The target is a zinc-binding CMP/dCMP deaminase from Actinomycetota, possibly a single domain of the full protein. Its site is a largely hydrophobic patch where a strand lies beside a helical region.

Target sequence: MHQETARDVHWLRMAIALSQQARAAGDEPFGALLVGAGGVLLAQERNSVVTDRDVSAHPELKLAVWAGRNLDPEVARLTTMYTSCENCAMCAAAMVWANLGTLVYSLSGTSLTELQGPRHTTMTIRAREIFLHTSRPVEVRGPLIEEEARAVHAGYWA

Starting nanobody: EVQLQASGGGLVQAGGSLRLSCAASGSVNLGAIAAWYRQSPGKERELVAKSKFGILTYADSVKGRFTISNDAAKNTVDLQMNSLKPEDTAVYYCNAFKFPGGDVDDPSNYVWGQGTQVTVSS

A model of the two together, with the target as the first chain:
């Protein structure tokens, strides 16, 4: 396994564990974290949309807000978001405003849509497409270990 | 409970060197934000060196003589002190950010270590 892929998988498994915690708490099964240069864990979050009664309480948005408050732009540019599921449009835009430089995700937005089925509200625009329309590049890697992330969603969207 | 342990102090002659080390127990990640402060008798505690997300800051009085470094694998932060002067005599304290995702401007998100005495004789 390539060293970069092994590091990505390591951090993605932590994001997936956070998604399990969100589900166990009665929230949507999503988790994410920020890792700085040198492999330093900076912050971690899980979904709390249901328990906070807040449609914006996505882990990726919480992390982008934290980064905007706490990281100089130069540090943010070298920071990677690892997320159990590809950012929705709201959270992709937030990464841009927070100057975060890299997104790595496990479950793709397409796979999530398949899991949710026709009864749930979905967005079809993907994070990669959002990043094509910004003045600043965001590196994207994924999907990786998608079946591990998918497993956390079993029975959740039915 | 999160604890920091500072070590490496001692008595040294002027011009000599010492290496201080700060080790964390529990979930503290010294690679994020960590700092060394010192306090001389009758004076207020002052910042000596700080590493904040890889950006290093030094007090003017120690620039070029002291070096802060992190070892993420060992979860330690060290202060290498060279060309020591009698005015460097102080109790040295390490301080670290204890909560990933906490507000970096909130002092309650930091933890202090016990002091280690450095004495520089002329």
């Amino acid at each position: 396994m390539h060293q970069e892929t092994a590091r990505d998988v390591h951090w993605l498994r932590m994001a997936i564990a956070l998604s399990q915690q969100a589900r166990a708490a009665g929230d949507e099964p999503f988790g994410a974290l920020l890792v700085g240069a040198g492999g330093v864990l900076l912050a971690q979050e899980r979904n709390s949309v249901v328990t906070d009664r807040d449609v914006s309480a996505h882990p990726e948005l919480k992390l982008a807000v934290w980064a905007g408050r706490n990281l100089d732009p130069e540090v943010a540019r070298l920071t990677t978001m690892y997320t159990s599921c590809e950012n929705c449009a709201m959270c992709a835009a937030a990464m841009v405003w927070a100057n975060l430089g890299t997104l790595v995700y496990s479950l793709s937005g397409t796979s999530l849509t398949e899991l949710q089925g026709p009864r749930h509200t979905t967005m079809t625009i993907r994070a990669r497409e959002i990043f094509l329309h910004t003045s600043r590049p965001v590196e994207v890697r994924g999907p990786l270990i998608e079946e591990e992330a998918r497993a956390v969603h079993a029975g959740y969207w039915a | 409970e999160v604890q920091l342990q500072a070590s490496g102090g001692g008595l040294v002659q002027a011009g000599g060197s010492l290496r201080l080390s700060c080790a964390a127990s529990g979930s503290v990640n010294l690679g994020a934000i960590a700092a060394w402060y010192r306090q001389s008798p009758g004076k207020e505690r002052e910042l000596v060196a700080k590493s904040k997300f890889g950006i290093l800051t030094y007090a003017d009085s120690v620039k070029g003589r002291f070096t802060i470094s992190n070892d993420a694998a060992k979860n330690t932060v060290d202060l290498q002190m060279n060309s020591l002067k009698p005015e460097d005599t102080a109790v040295y304290y390490c301080n670290a950010f204890k909560f990933p995702g906490g507000d970096v401007d909130d002092p309650s998100n930091y933890v202090w270590g016990q002091g280690t005495q450095v004495t520089v004789s002329s």

Residues are numbered sequentially along each chain, not by an antibody scheme. All structures were predicted, and every binding outcome was computed from their interfaces rather than measured.

Initially, the binder's CDR2 Phe53 rested against target Leu42, Leu71 and Val75. In CDR3, Gly101 hydrogen-bonded to target Leu42, main chain to main chain, while the backbones of Gly101 and Gly102 bonded to target Trp66, and Val104 engaged target Asn70. Each variant was made from, and compared with, the best design so far, called the template.

## Variant 1

Together, p.Phe53Trp and p.Gly101Pro lowered predicted affinity. The variant had no reliable pose, so its contacts could not be read. Tryptophan enlarges the ring, while proline restricts the backbone and removes its amide hydrogen; either swap could have been responsible.

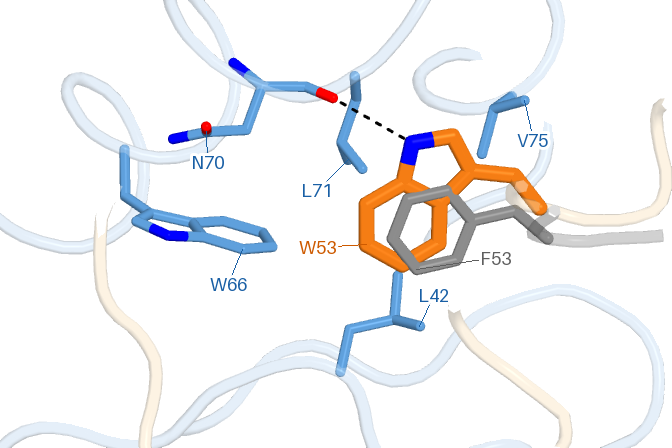
The p.Phe53Trp swap, with the old side chain gray, the new one orange, and target residues including Leu42, Leu71 and Val75 blue. Here and below, any dashes link polar atoms that lie close in one sampled model; the description keeps to bonds found in a majority of the models.

## Variant 2

The p.Val104His swap brought a predicted loss of affinity. Valine had both leaned on target Asn70 and bonded to it through the backbone. Histidine, larger and more polar, may have fitted poorly there, though its placement was uncertain.

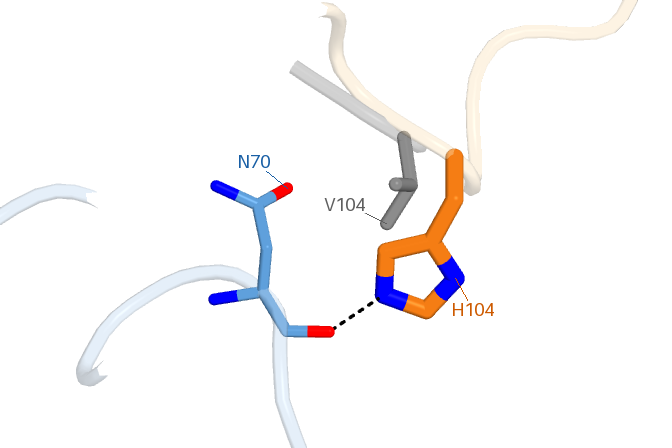
The p.Val104His swap beside target Asn70.

## Variant 3

With p.Gly101Leu in place, modelled binding was weaker than the template's. No dependable pose emerged. Glycine's lack of a side chain probably let the loop approach target Leu42 and Trp66 closely enough to hydrogen-bond.

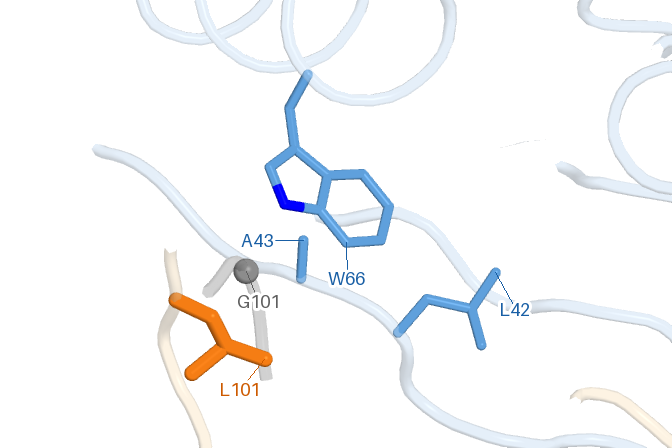
The p.Gly101Leu swap with target Leu42, Ala43 and Trp66.

## Variant 4

Following p.Gly31Asn in CDR1, the complex showed impaired predicted binding. Glycine had only grazed target Val40, and the variant could not be placed securely, so the contacts left this loss unexplained.

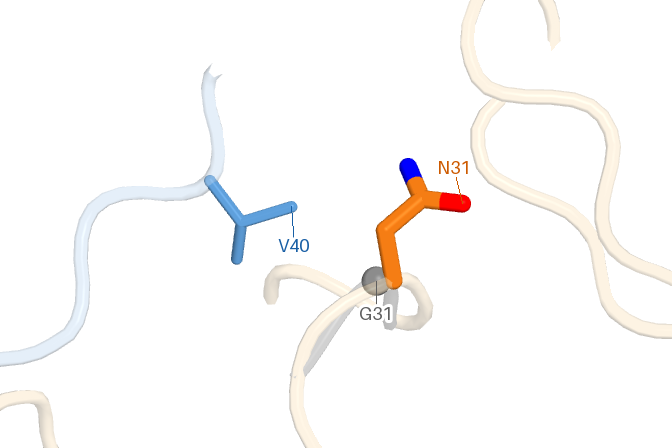
The p.Gly31Asn swap near target Val40.

## Variant 5

The pair p.Ala32Ile and p.Gly102Ala appeared to boost computed binding, and both entered the template. In CDR1, Ala32 had merely brushed target Val40, whereas isoleucine packed against Val40 and Leu42. Binder Ala102 kept the backbone bond to target Trp66. Added hydrophobic burial was a plausible cause, but neither swap was tested alone.

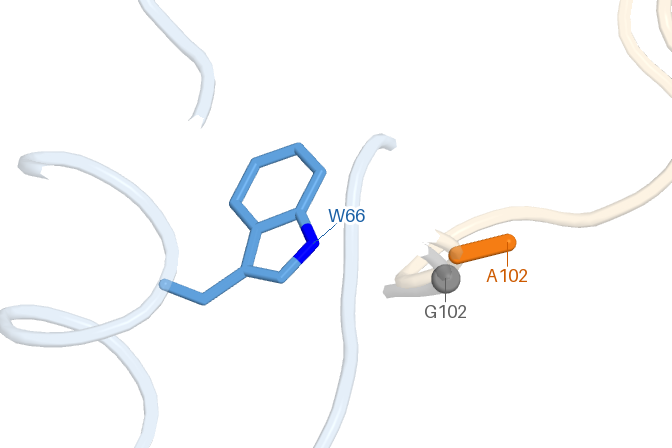
The p.Gly102Ala swap beside target Trp66.

## Variant 6

On the new template, p.Gly101Leu sank predicted affinity sharply. The pose was again unresolved, suggesting that the added CDR1 packing could not compensate for disturbing the backbone bonds to target Leu42 and Trp66.

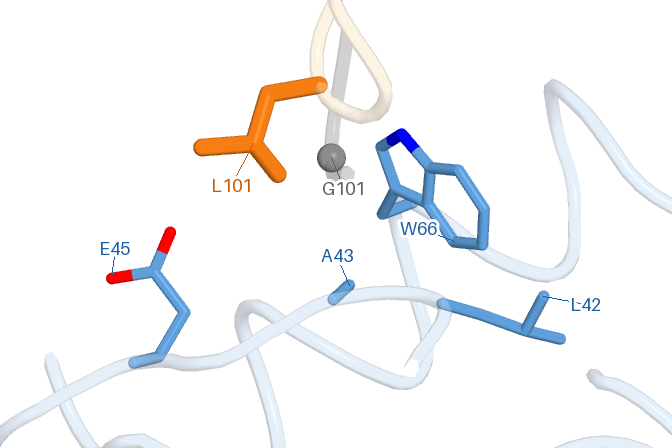
The p.Gly101Leu variant laid onto the earlier pose, with target Leu42, Ala43 and Trp66.

## Variant 7

Combining p.Pro100Met and p.Gly101Ile sent predicted affinity far down. In CDR3, Pro100 had lain against target Leu42, next to the glycine's hydrogen bonds. No trustworthy pose remained, perhaps through lost proline rigidity, crowding by isoleucine, or both.

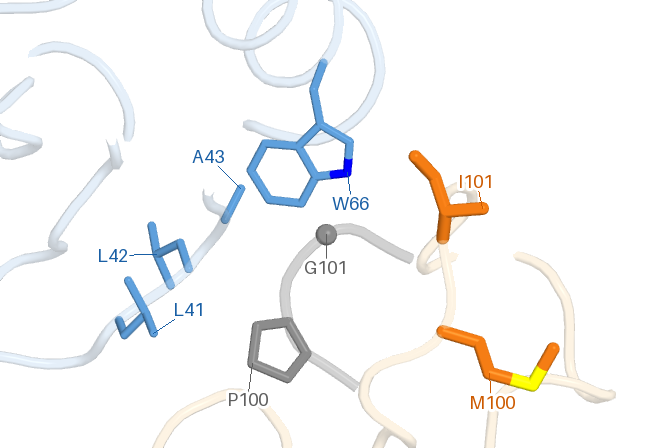
The p.Pro100Met and p.Gly101Ile swaps laid onto the earlier pose, with target Leu41, Leu42 and Trp66.

## Variant 8

The swaps p.Ile32Leu and p.Gly101Arg gave a large predicted loss. One reshaped the side chain touching target Val40 and Leu42; the other put a long, charged group where glycine had met the strand. The binder's position was uncertain, and the two effects could not be separated.

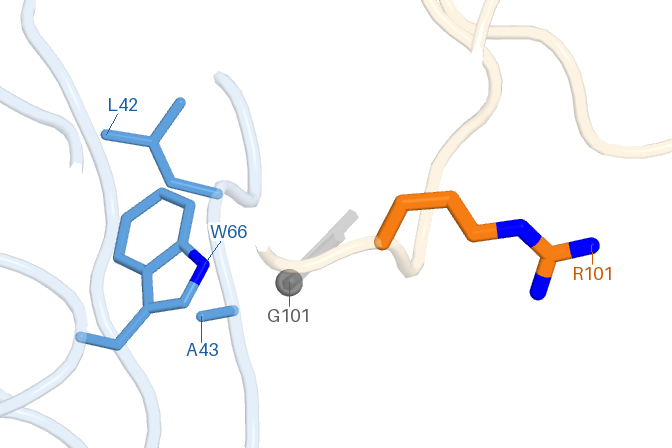
The p.Gly101Arg swap laid onto the earlier pose, with target Leu42, Ala43 and Trp66.

## Variant 9

With p.Phe53Val and p.Gly101Ile in place, expected binding was far weaker than the template's. No convincing complex formed in the model. Valine may have been too short to span target Leu42, Leu71 and Val75, but losing the hydrogen-bonded glycine might have sufficed.

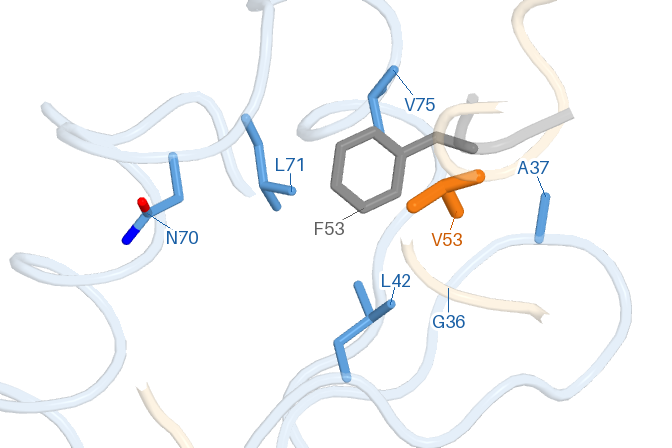
The p.Phe53Val swap with target Leu42, Leu71 and Val75.

## Variant 10

Following p.Ile32Pro, modelled binding was severely impaired. Isoleucine had covered target Val40 and Leu42, while the proline variant had no settled pose. Proline offers less reach and may also have bent CDR1 unfavorably.

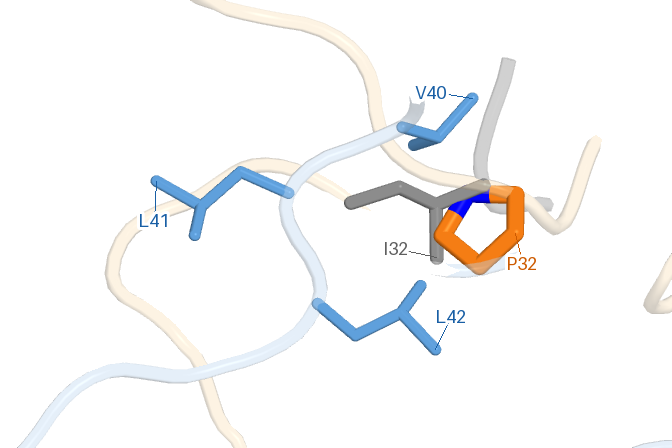
The p.Ile32Pro variant laid onto the earlier pose, with target Val40, Leu41 and Leu42.

## Variant 11

On its own, p.Phe53Ile appeared to compromise predicted binding. The docking became uncertain although the residue stayed hydrophobic, suggesting that target Leu42, Leu71 and Val75 suited a broad, flat ring better than a compact, branched chain.

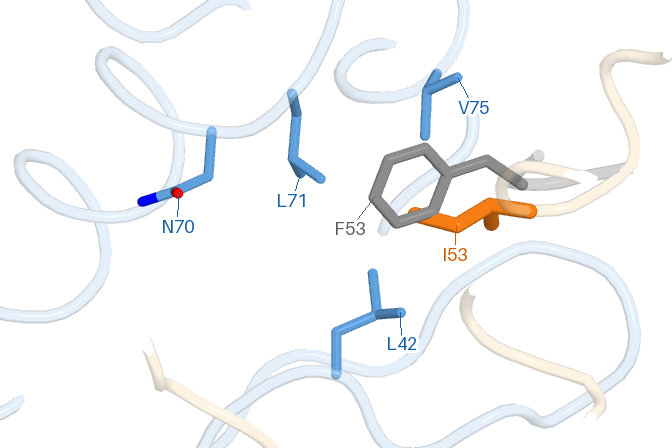
The p.Phe53Ile swap with target Leu42, Asn70, Leu71 and Val75.

## Variant 12

With p.Gly101Asp and p.Asp103Thr, computed affinity fell far below the template's. Binder Asp103 had scarcely reached target Asn70, whereas Gly101 had bonded to target Leu42 and Trp66. That made the glycine swap the likelier cause, but this poorly placed double variant could not establish it.

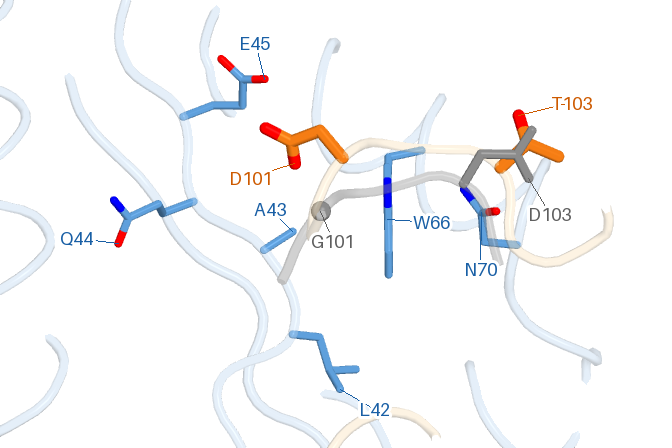
The p.Gly101Asp and p.Asp103Thr swaps with target Leu42, Glu45, Trp66 and Asn70.

## Variant 13

Alone, p.Gly101Asp also drove predicted affinity far down, so the threonine was not needed for a large loss. Again no pose was credible. A carboxylate would be awkward beside target Leu42 and Trp66, but neutral leucine had also lost here, pointing to limited space or backbone geometry more than charge.

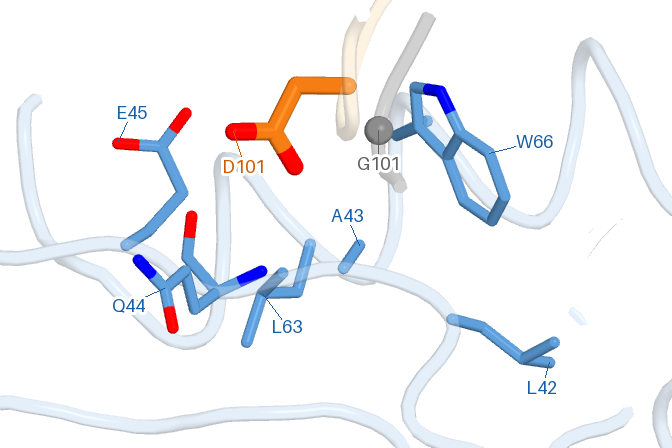
The p.Gly101Asp swap with target Leu42, Glu45, Leu63 and Trp66.

## Variant 14

The p.Asn29Ile swap produced a predicted affinity gain and joined the template. This CDR1 asparagine had made only glancing contact with target Val40; isoleucine settled against target Leu41. Trading a polar amide for a hydrocarbon probably extended the hydrophobic contact along the strand.

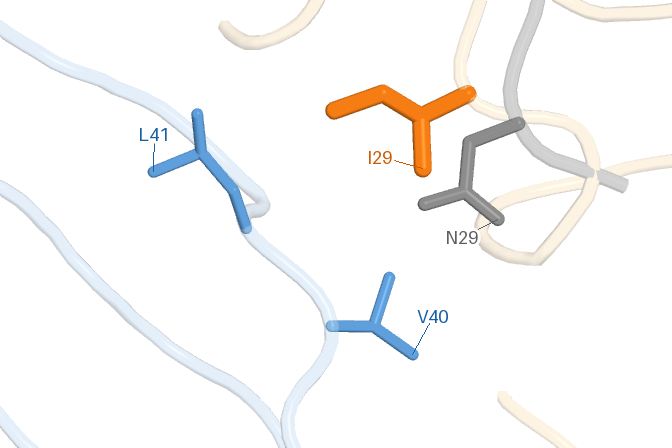
The p.Asn29Ile swap with target Val40 and Leu41.

## Variant 15

With p.Phe97Leu in place, predicted binding was far stronger, and the swap was carried forward. Neither residue, at the base of CDR3, touched the target consistently, so contacts did not explain the gain. The smaller side chain may have helped the loops settle into their binding shape.

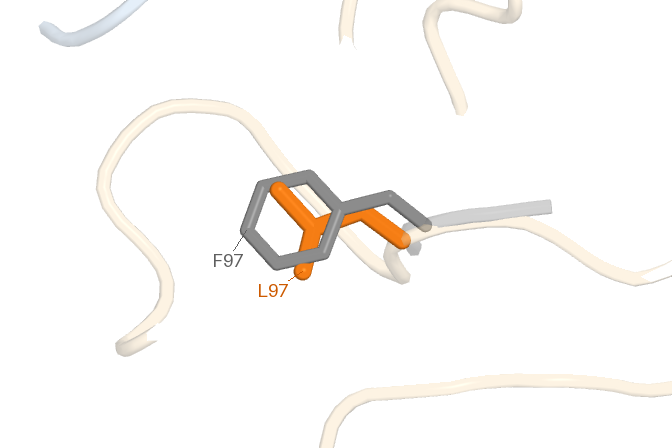
The p.Phe97Leu swap, with no target residue close enough to draw.

## Variant 16

Following p.Ile32Phe, the complex showed greatly impaired computed binding. In this template isoleucine rested on target Leu42, and its replacement left the pose undetermined. The rigid aromatic ring was perhaps too bulky for a space that accommodated isoleucine.

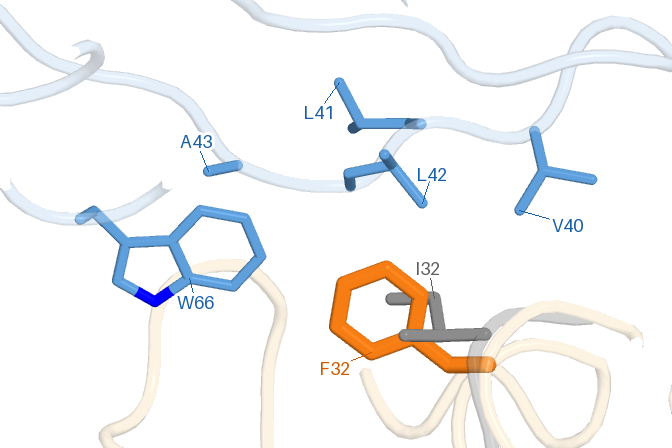
The p.Ile32Phe swap with target Val40, Leu41, Leu42 and Trp66.

## Variant 17

On the updated template, p.Gly101Leu appeared to compromise modelled binding severely. Once more, a pose with backbone bonds to target Leu42 and Trp66 gave way to an unreliable one. The gains elsewhere had apparently made no room for leucine.

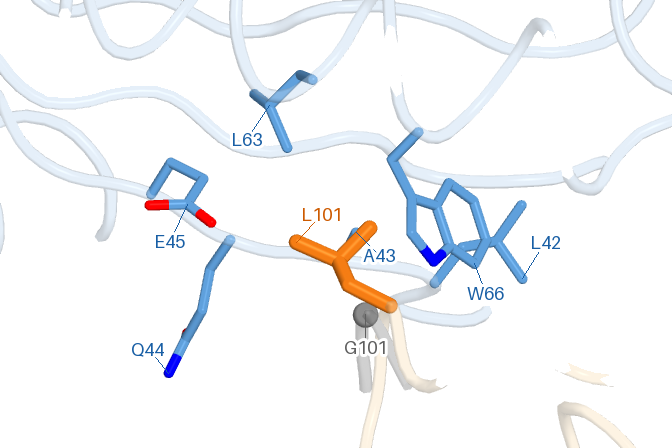
The p.Gly101Leu variant laid onto the earlier pose, with target Leu42, Ala43 and Trp66.

## Variant 18

The p.Phe53Leu variant's predicted affinity dropped far below the template's. Phenylalanine by now contacted target Trp66 as well as Leu42, Leu71 and Val75. Leucine kept the aliphatic partners but lost Trp66, suggesting that the ring's reach across the patch mattered.

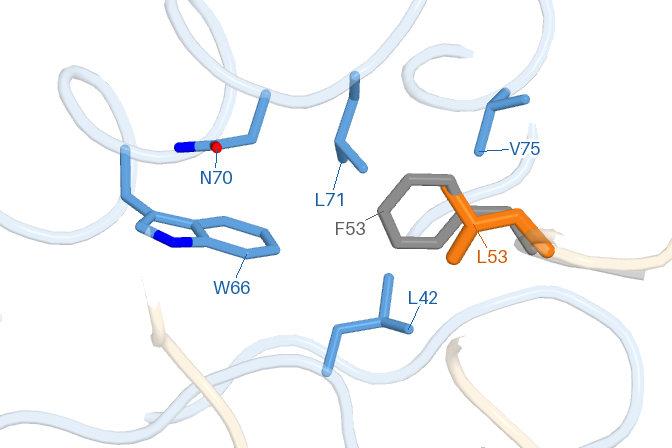
The p.Phe53Leu swap with target Leu42, Trp66, Leu71 and Val75.

## The resulting design

The best design was variant 15, carrying p.Asn29Ile, p.Ala32Ile, p.Phe97Leu and p.Gly102Ala. Its predicted binding was far better than the starting nanobody's, and its interface was modelled with confidence.

Final sequence: EVQLQASGGGLVQAGGSLRLSCAASGSVILGIIAAWYRQSPGKERELVAKSKFGILTYADSVKGRFTISNDAAKNTVDLQMNSLKPEDTAVYYCNALKFPGADVDDPSNYVWGQGTQVTVSS

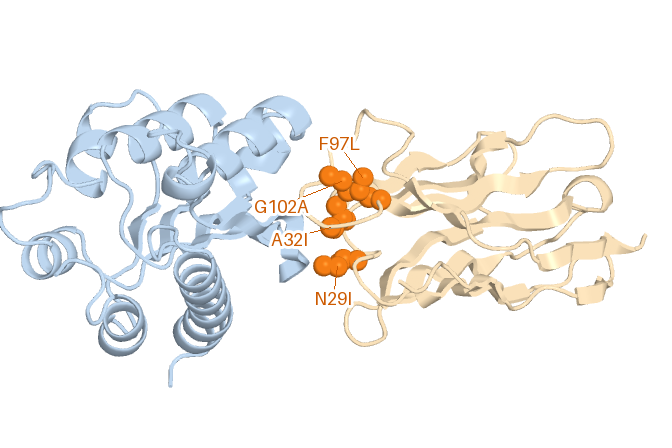
The final complex, with the target pale blue, the binder pale orange and side chains that differ from the start as orange spheres.

For this target, the predictions favored a close CDR3 backbone contact surrounded by hydrophobic packing. Binder Gly101 bonded to target Leu42 and Trp66, Ala102 to target Trp66, and Val104 to target Asn70. Around them, Phe53 spanned the target's hydrophobic patch, Ile32 met target Leu42, and Ile29 and Pro100 covered target Leu41. Leucine was preferred to phenylalanine at binder position 97, presumably for an indirect reason.

Above all, the predictions favored keeping glycine at binder position 101, since every variant that replaced it lost ground. They also argued against smaller aliphatic residues at 53, proline or phenylalanine at 32, asparagine at 31 and histidine at 104. Hydrophobic side chains appeared to help where their shape fitted and where they left the CDR3 backbone free to reach the target's strand.